The binder covers a mixed surface on an archaeal DUF3783 domain-containing protein, where hydrophobic side chains from helices and a strand lie among charged residues and threonine-rich loop segments.

Target sequence: MILLIGFRDDEVERIEEVLGEEVFSVGEGGLNREVSEVLSSPRDYHGYADVGGKFLIMHEIPGERVGEIVKGVKGVVGEVIPATTTPTSLRWRLSDLLEELKKEDEYFRSLRSPPNTS

Starting minibinder, 93 residues: SESNISPEMKKIIDKAVEVVMKMVKKAKEKGKEDEFLEELGDLFNIPAEDFAEYFSEEYGPEKAKKLKKLMKKIPASDEAFQLFKKKVKKRLA

Computed backbone of the complex, before any changes:
């Protein structure tokens, strides 16, 4: 199952076309829910959420397919913060998971060289 | 730091960290360090068993194959994967 958070409807449609499978756009109503709860009824939380980024959550996706999905999504939107679910993260509130993912992304972004400065 | 991870697992982790660092060096030699660091950051949120399948072969196909083999031995939701990530971050600092 594939969850998208922070994507516009036109972006979601293009991603479904590129990937050839259904994806679920999660709105603000899902942010206070456990990840496992959203995954059990993703259409109940359908919508848009402005979370300061674009997040791709993959649940029970074969490892070889994970890389294809990430590359496909990046082809549509340029930047995405991807993650797969774990037994631990499934119990997290979605908003807390997104914040943790954002921290990890900021760390690696801080390691990348600024353009022509030192 | 001290952890309850077996000596055999620590050896596997250290080998995996060394392979990652060699790939960083290769990416830097190709002028593609920033692209590799972005890919590496994306992979840190992916369980270890899936991590190696995602990982680009552009920065050393034999190293990528070796990393894939090593990462399959590191449990995705375990302290071992967290130790691996911690060691890579320390080496990148």
């Amino acid at each position: 199952m594939i969850l998208l958070i922070g994507f516009r409807d036109d972006e979601v449609e293009r991603i479904e076309e590129v990937l050839g499978e259904e994806v679920f756009s999660v709105g603000e109503g899902g942010l206070n829910r456990e990840v496992s709860e959203v995954l059990s009824s993703p259409r109940d939380y359908h919508g848009y959420a402005d979370v300061g980024g674009k997040f791709l959550i993959m649940h029970e996706i074969p490892g070889e397919r994970v890389g294809e999905i990430v590359k496909g999504v990046k082809g549509v939107v340029g930047e995405v913060i991807p993650a797969t679910t774990t037994p631990t993260s499934l119990r997290w509130r979605l908003s807390d998971l997104l914040e943790e993912l954002k921290k990890e992304d900021e760390y690696f972004r801080s390691l990348r060289s600024p353009p022509n400065t030192s | 730091s001290e952890s309850n991870i077996s000596p055999e697992m620590k050896k596997i982790i250290d080998k995996a960290v060394e392979v990652v660092m060699k790939m960083v060096k290769k990416a830097k030699e190709k002028g593609k360090e920033d692209e590799f660091l972005e890919e590496l950051g994306d992979l840190f949120n992916i369980p270890a068993e899936d991590f190696a399948e995602y990982f680009s072969e552009e920065y050393g196909p034999e190293k990528a194959k070796k990393l894939k083999k090593l990462m399959k031995k590191i449990p995705a939701s375990d302290e071992a994967f967290q130790l691996f990530k911690k060691k890579v971050k320390k080496r990148l600092a």

Binder helix 2 supplies most contacts: L37, L40 and F44 lie against the target's F108 and L111, while E38 and D42 pair with its K74. Below, substituted residues always belong to the binder, and their partners to the target. All structures and changes in binding come from computation, not experiment.

## Mutant 1

We begin with D34->N + I46->M + S77->D. D34 touches R112 and hydrogen-bonds to the S113 backbone, loop residue I46 rests on V66, and S77 grazes P87.

The modelled interface improves. M46 reaches P82 and T84 as well as V66, and D77 hydrogen-bonds to T86 and T88, although N34 loses the S113 bond. The flexible methionine and the new polar contacts may both help. This becomes the parent sequence.

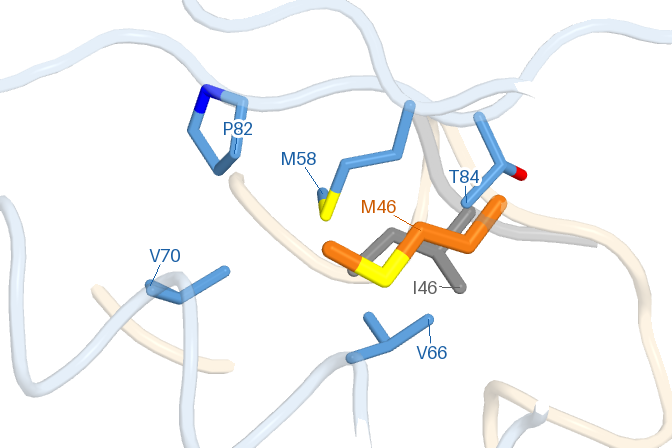
I46->M near target M58, V66, P82 and T84, with the old side chain gray, the new one orange and target residues blue. Each close-up shows one of several predicted models, with close polar atoms joined by dashes; the text follows the consensus of the predictions, so the two can differ.

## Mutant 2

In D42->N + M46->F + E53->V, D42 starts with a salt bridge to K74, M46 lies on V66, P82 and T84, and E53 skims G63.

Predicted binding is reduced. F46 adds M58 and A83, and V53 meets G63, but neutral N42 loses the salt bridge. The extra packing apparently does not repay that loss, or the ring fits poorly.

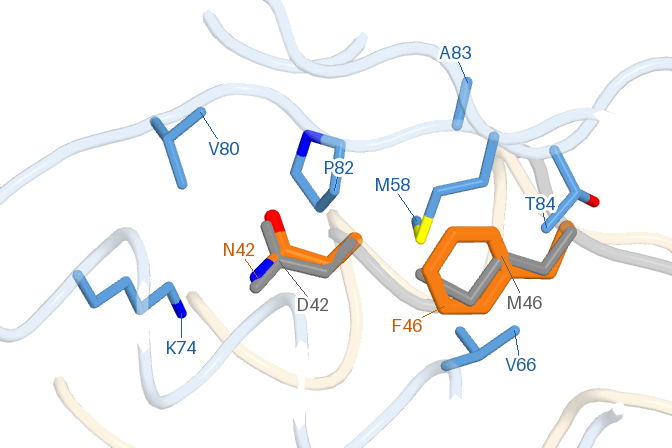
M46->F and D42->N with target M58, V66, K74 and P82.

## Mutant 3

E38->Q + L92->A alters a glutamate bridging K74 and R112 and a helix 5 leucine resting on L111.

The mutant ranks far lower. Q38 retains only a hydrogen bond to R112, and A92 hardly reaches L111. Lost charge pairing and lost hydrophobic contact could each be responsible.

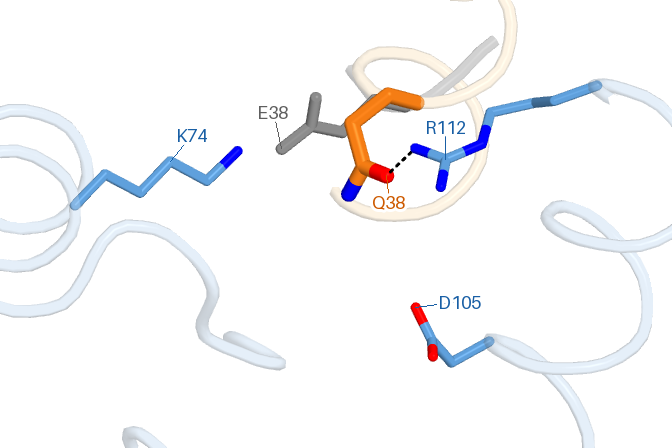
E38->Q with target K74, D105 and R112.

## Mutant 4

Next comes L37->M + L40->S + E53->A. L37 contacts L111 and R112, L40 contacts F108, and E53 is marginal, beside G63.

The modelled interface deteriorates sharply, and the binder cannot be placed reliably. Putting a small polar serine against F108 is a plausible cause, but there are no dependable contacts to test this against.

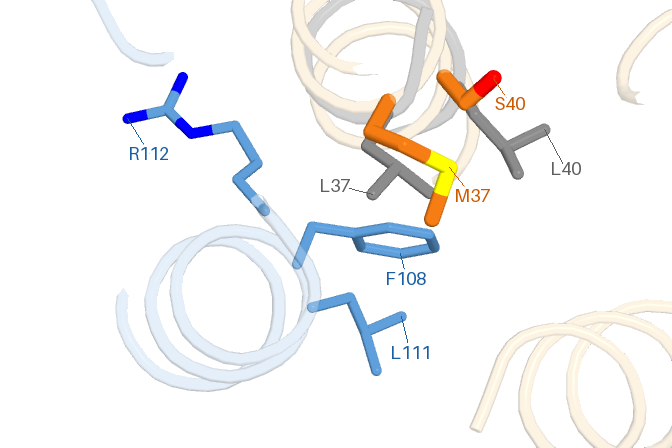
L37->M and L40->S with target F108, L111 and R112.

## Mutant 5

E38->R + E53->I replaces the acidic partner of K74 and R112, along with the glutamate near G63.

This pair is predicted to weaken binding. I53 only brushes G63 and E64, while R38 brings positive charge close to K74 and R112, probably turning attraction into repulsion.

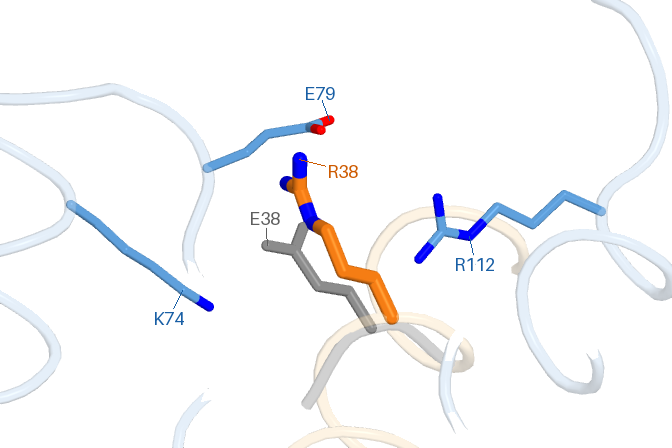
E38->R with target K74, E79 and R112.

## Mutant 6

Consider L37->V + G41->L, both in helix 2. L37 lies against L111 and R112, and G41 just reaches F108.

Predicted binding is greatly reduced, with no trustworthy placement of the binder. Valine is shorter and less suited to a helix, and leucine may need more room than the glycine site offers.

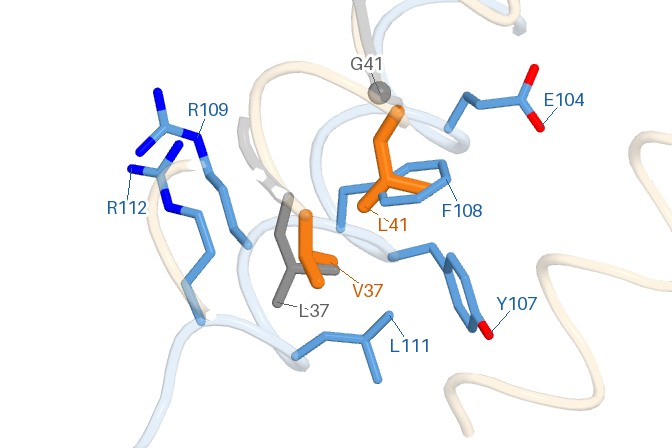
L37->V and G41->L, laid onto the earlier pose, with target F108, L111 and R112.

## Mutant 7

K15->D + G41->P + P47->S spans three regions. K15 has no stable partner, G41 grazes F108, and P47 lightly touches T84 and T85.

The modelled interaction gets much weaker. P41 contacts F108 and the S47 backbone bonds to T84, but binder E38 loses K74 and approaches the like-charged E79. Proline may distort helix 2 and displace that glutamate.

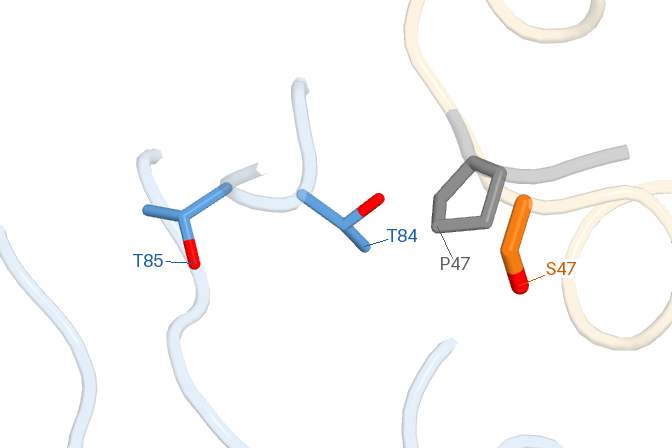
P47->S with target T84 and T85.

## Mutant 8

D42->S + F44->I changes the aspartate paired with K74 and a phenylalanine against F108.

The result ranks much lower. S42 still hydrogen-bonds to K74 and I44 still meets F108. The partners survive, but a neutral hydroxyl and a smaller, branched side chain probably engage them less well.

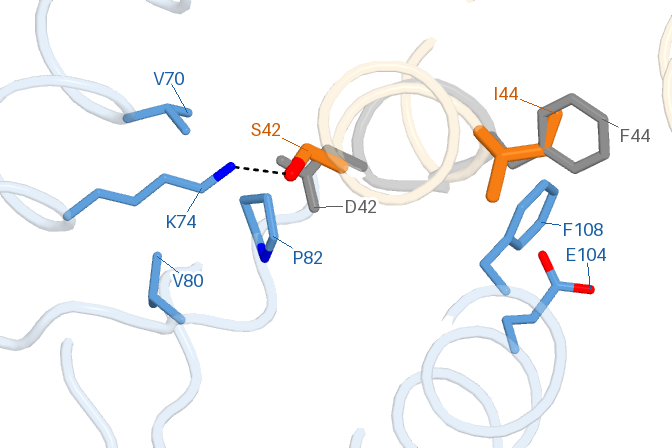
D42->S and F44->I with target K74, P82, E104 and F108.

## Mutant 9

In L43->A + E53->Y, L43 has no lasting target contact and E53, in helix 3, scarcely touches G63.

Predicted binding is improved. Y53 lies against G63 and E64, and binder N45 gains a hydrogen bond to the P82 backbone. A flat ring may suit the exposed surface at a glycine, though A43 could contribute indirectly. Both substitutions enter the parent sequence.

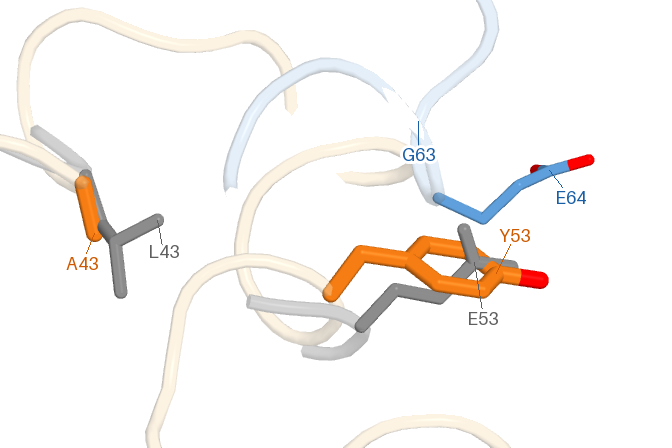
E53->Y and L43->A with target G63 and E64.

## Mutant 10

Now take F44->Y + K89->H. F44 contacts E104 and F108. K89, in helix 5, forms a salt bridge with E104 and both touches and hydrogen-bonds to Y107.

The modelled interface deteriorates markedly. Y44 keeps only F108, and H89 only its packing against Y107. Short, mostly neutral histidine is probably a poor partner for E104, and the tyrosine hydroxyl may add a cost.

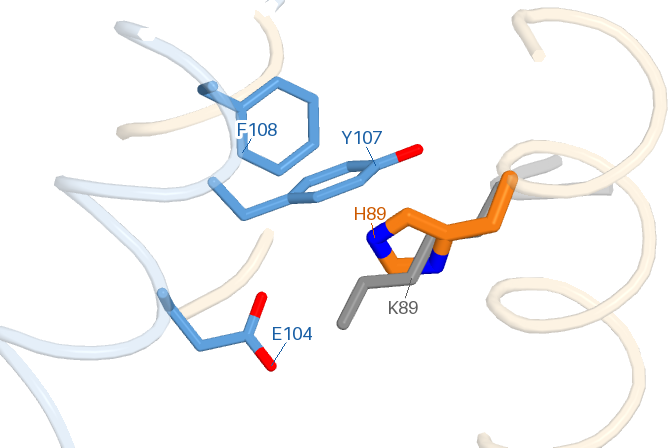
K89->H with target E104, Y107 and F108.

## Mutant 11

L40->V + Y54->L shrinks a residue on F108 and another on G67 and V70.

Predicted binding is essentially unchanged, and the parent sequence stays. V40 still reaches F108, while L54 shifts to V66. Both sites seem to tolerate another hydrophobic side chain, unless opposing effects cancel.

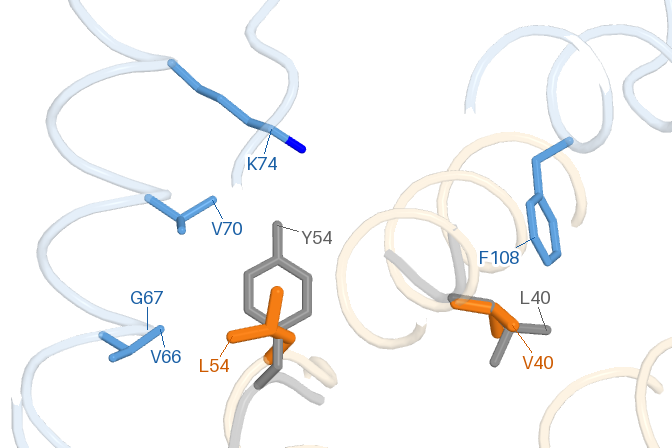
Y54->L and L40->V with target V66, G67, V70 and F108.

## Mutant 12

P47->D + G60->D introduces aspartates into loops. P47 skims T84 and T86, and G60 has no steady partner.

The modelled interaction gets stronger, giving a new parent sequence. D60 stays off the target, but the D47 backbone hydrogen-bonds to T84, as does binder D50. Removing proline frees a backbone NH, which may help. Serine made a backbone bond here in mutant 7, however, so that bond alone does not ensure a gain.

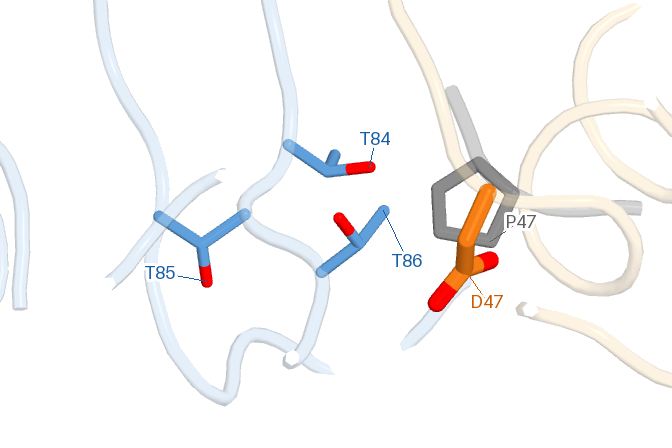
P47->D with target T84, T85 and T86.

## Mutant 13

In D42->I + D77->T + A93->W, D42 pairs with K74, D77 currently lacks a stable contact, and terminal A93 grazes Y107.

The combination is predicted to weaken binding. I42 keeps P82 but cannot pair with K74, and binder M46 loses P82. T77 finds no partner and W93 only brushes Y107 and L111, leaving the missing salt bridge as the likeliest cause.

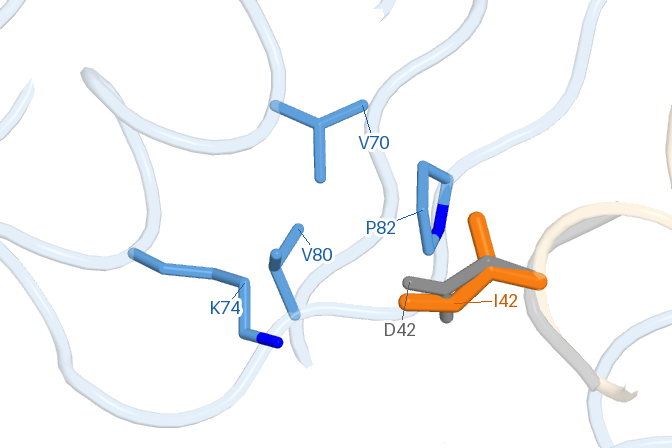
D42->I with target V70, K74 and P82.

## Mutant 14

E38->L + N45->Y + K89->N replaces the partner of K74 and R112, the partner of E104, and N45, which sits against A83, L101 and E104 with its backbone bonded to T84.

Predicted binding falls steeply, and no reliable complex emerges. Salt bridges become impossible at 38 and 89, and tyrosine may crowd the site at 45, but these effects cannot be separated.

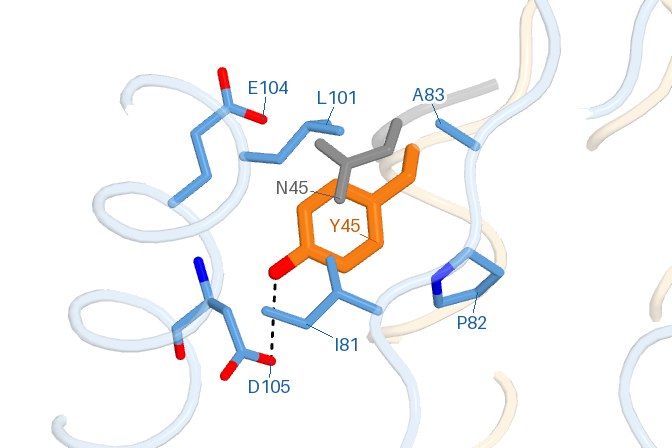
N45->Y with target A83, L101 and E104.

## Mutant 15

E38->K + N45->A + D47->P concerns the glutamate between K74 and R112 and two residues whose backbones bond to T84.

This mutant ranks far below the parent sequence. K38 turns to D105 and the V80 backbone, and binder D42 ends up unfavorably near D105. A45 keeps its backbone bond but loses L101 and E104, while P47 loses its bond to T84. A new salt bridge apparently cannot offset so much disruption.

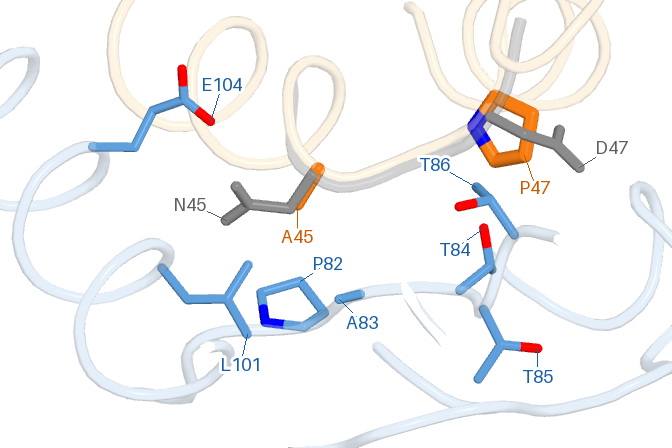
N45->A and D47->P with target A83, T84, L101 and E104.

## Mutant 16

With N34->D + M46->Y, the original aspartate returns beside R112 and S113, and a ring replaces the methionine on V66, P82 and T84.

The modelled interaction gets weaker. D34 has the same contacts as N34, and Y46 adds A83, so the contacts do not explain the decline. Together with mutant 2, it hints that methionine fits this site better than a rigid ring.

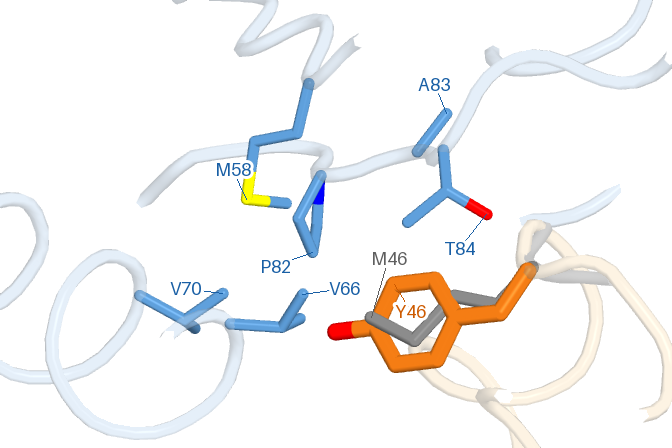
M46->Y with target V66, P82, A83 and T84.

## Mutant 17

D42->N + L92->E neutralizes the partner of K74 and charges a leucine that now touches F108 and L111.

Predicted binding is strongly reduced. The binder shifts, and neither new residue holds a steady contact. Losing a salt bridge while placing a carboxylate against a hydrophobic patch probably undermines the original arrangement.

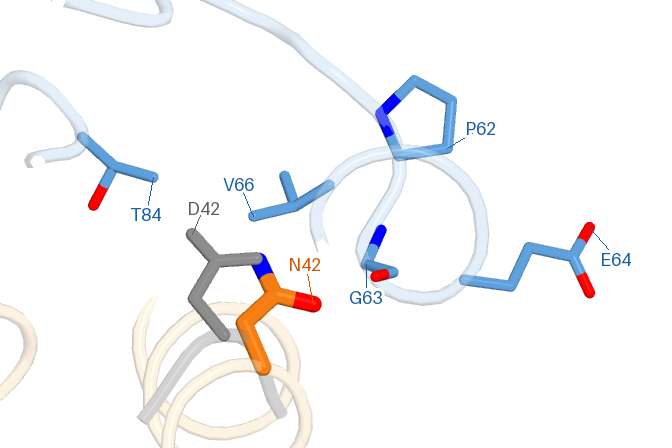
D42->N, with the old binder laid onto the new pose, near target P62, G63, V66 and T84.

## Mutant 18

G41->P + D42->H changes neighbors in helix 2, one grazing F108 and the other contacting K74 and P82.

The modelled interface deteriorates severely. P41 meets F108 and H42 bonds to D105, but K74 loses both binder E38 and position 42, pairing with binder E39 instead. E38 also lost K74 in mutant 7, which suggests that proline disturbs the helix.

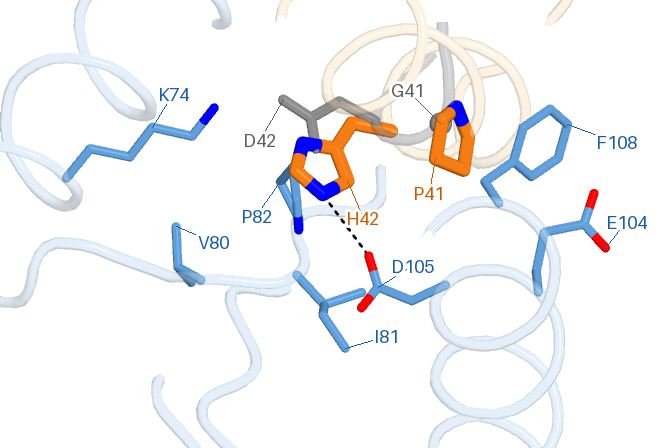
D42->H and G41->P with target K74, P82, D105 and F108.

## Mutant 19

In F55->I + K63->G + A93->Q, binder F55 and K63 have no stable target contacts, and A93 barely reaches Y107.

The mutant ranks higher and becomes the parent sequence. I55 and G63 remain off the target, Q93 is still marginal, and binder E38 gains packing against R112. These small changes offer no clear explanation, so the effect may be indirect.

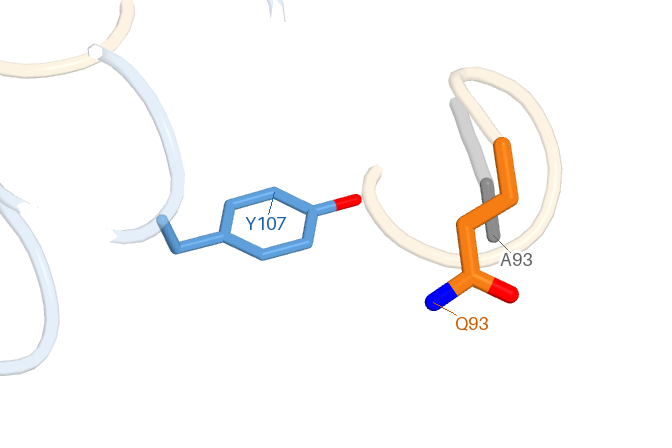
A93->Q with target Y107.

## What the predictions favor

The best design combines mutants 1, 9, 12 and 19. It ranks far above the start, with a confidently modelled interface.

Final sequence: SESNISPEMKKIIDKAVEVVMKMVKKAKEKGKENEFLEELGDAFNMDAEDFAYYISEEYDPEGAKKLKKLMKKIPADDEAFQLFKKKVKKRLQ

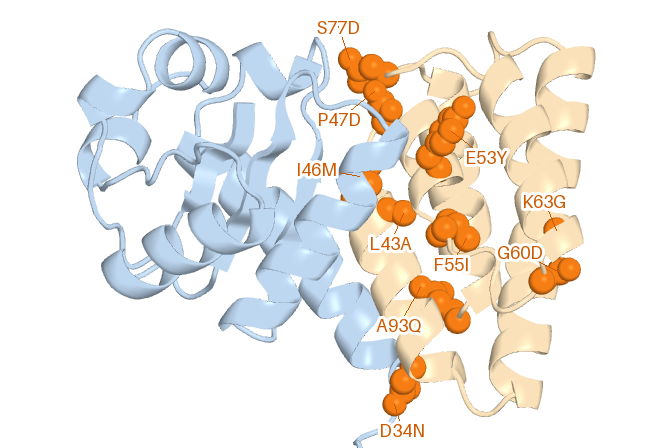
The final complex, with the target pale blue, the binder pale orange and side chains that differ from the start as orange spheres.

Substitutions were always combined, so individual preferences are inferences. The most consistent is charge pairing: the predictions favor binder E38 and D42 facing target K74 and R112, and every mutant replacing either ranks lower. Binder K89 appears to suit target E104 and Y107.

The target's F108 and L111 favor hydrophobic cover from binder L37, F44 and L92, plus leucine or valine at 40. Around target V66, P82 and T84, the favored binder residues are N45, a flexible M46, and D47 and D50 with their hydrogen bonds. Position 54 accepts tyrosine or leucine. Binder Y53 and D77 arrive with gains, but their contacts do not appear consistently.

The predictions argue against neutral or positive residues at 38 and 42, proline or bulk at 41, aromatic rings at 46, and small or polar replacements for the leucines covering the target's F108 and L111.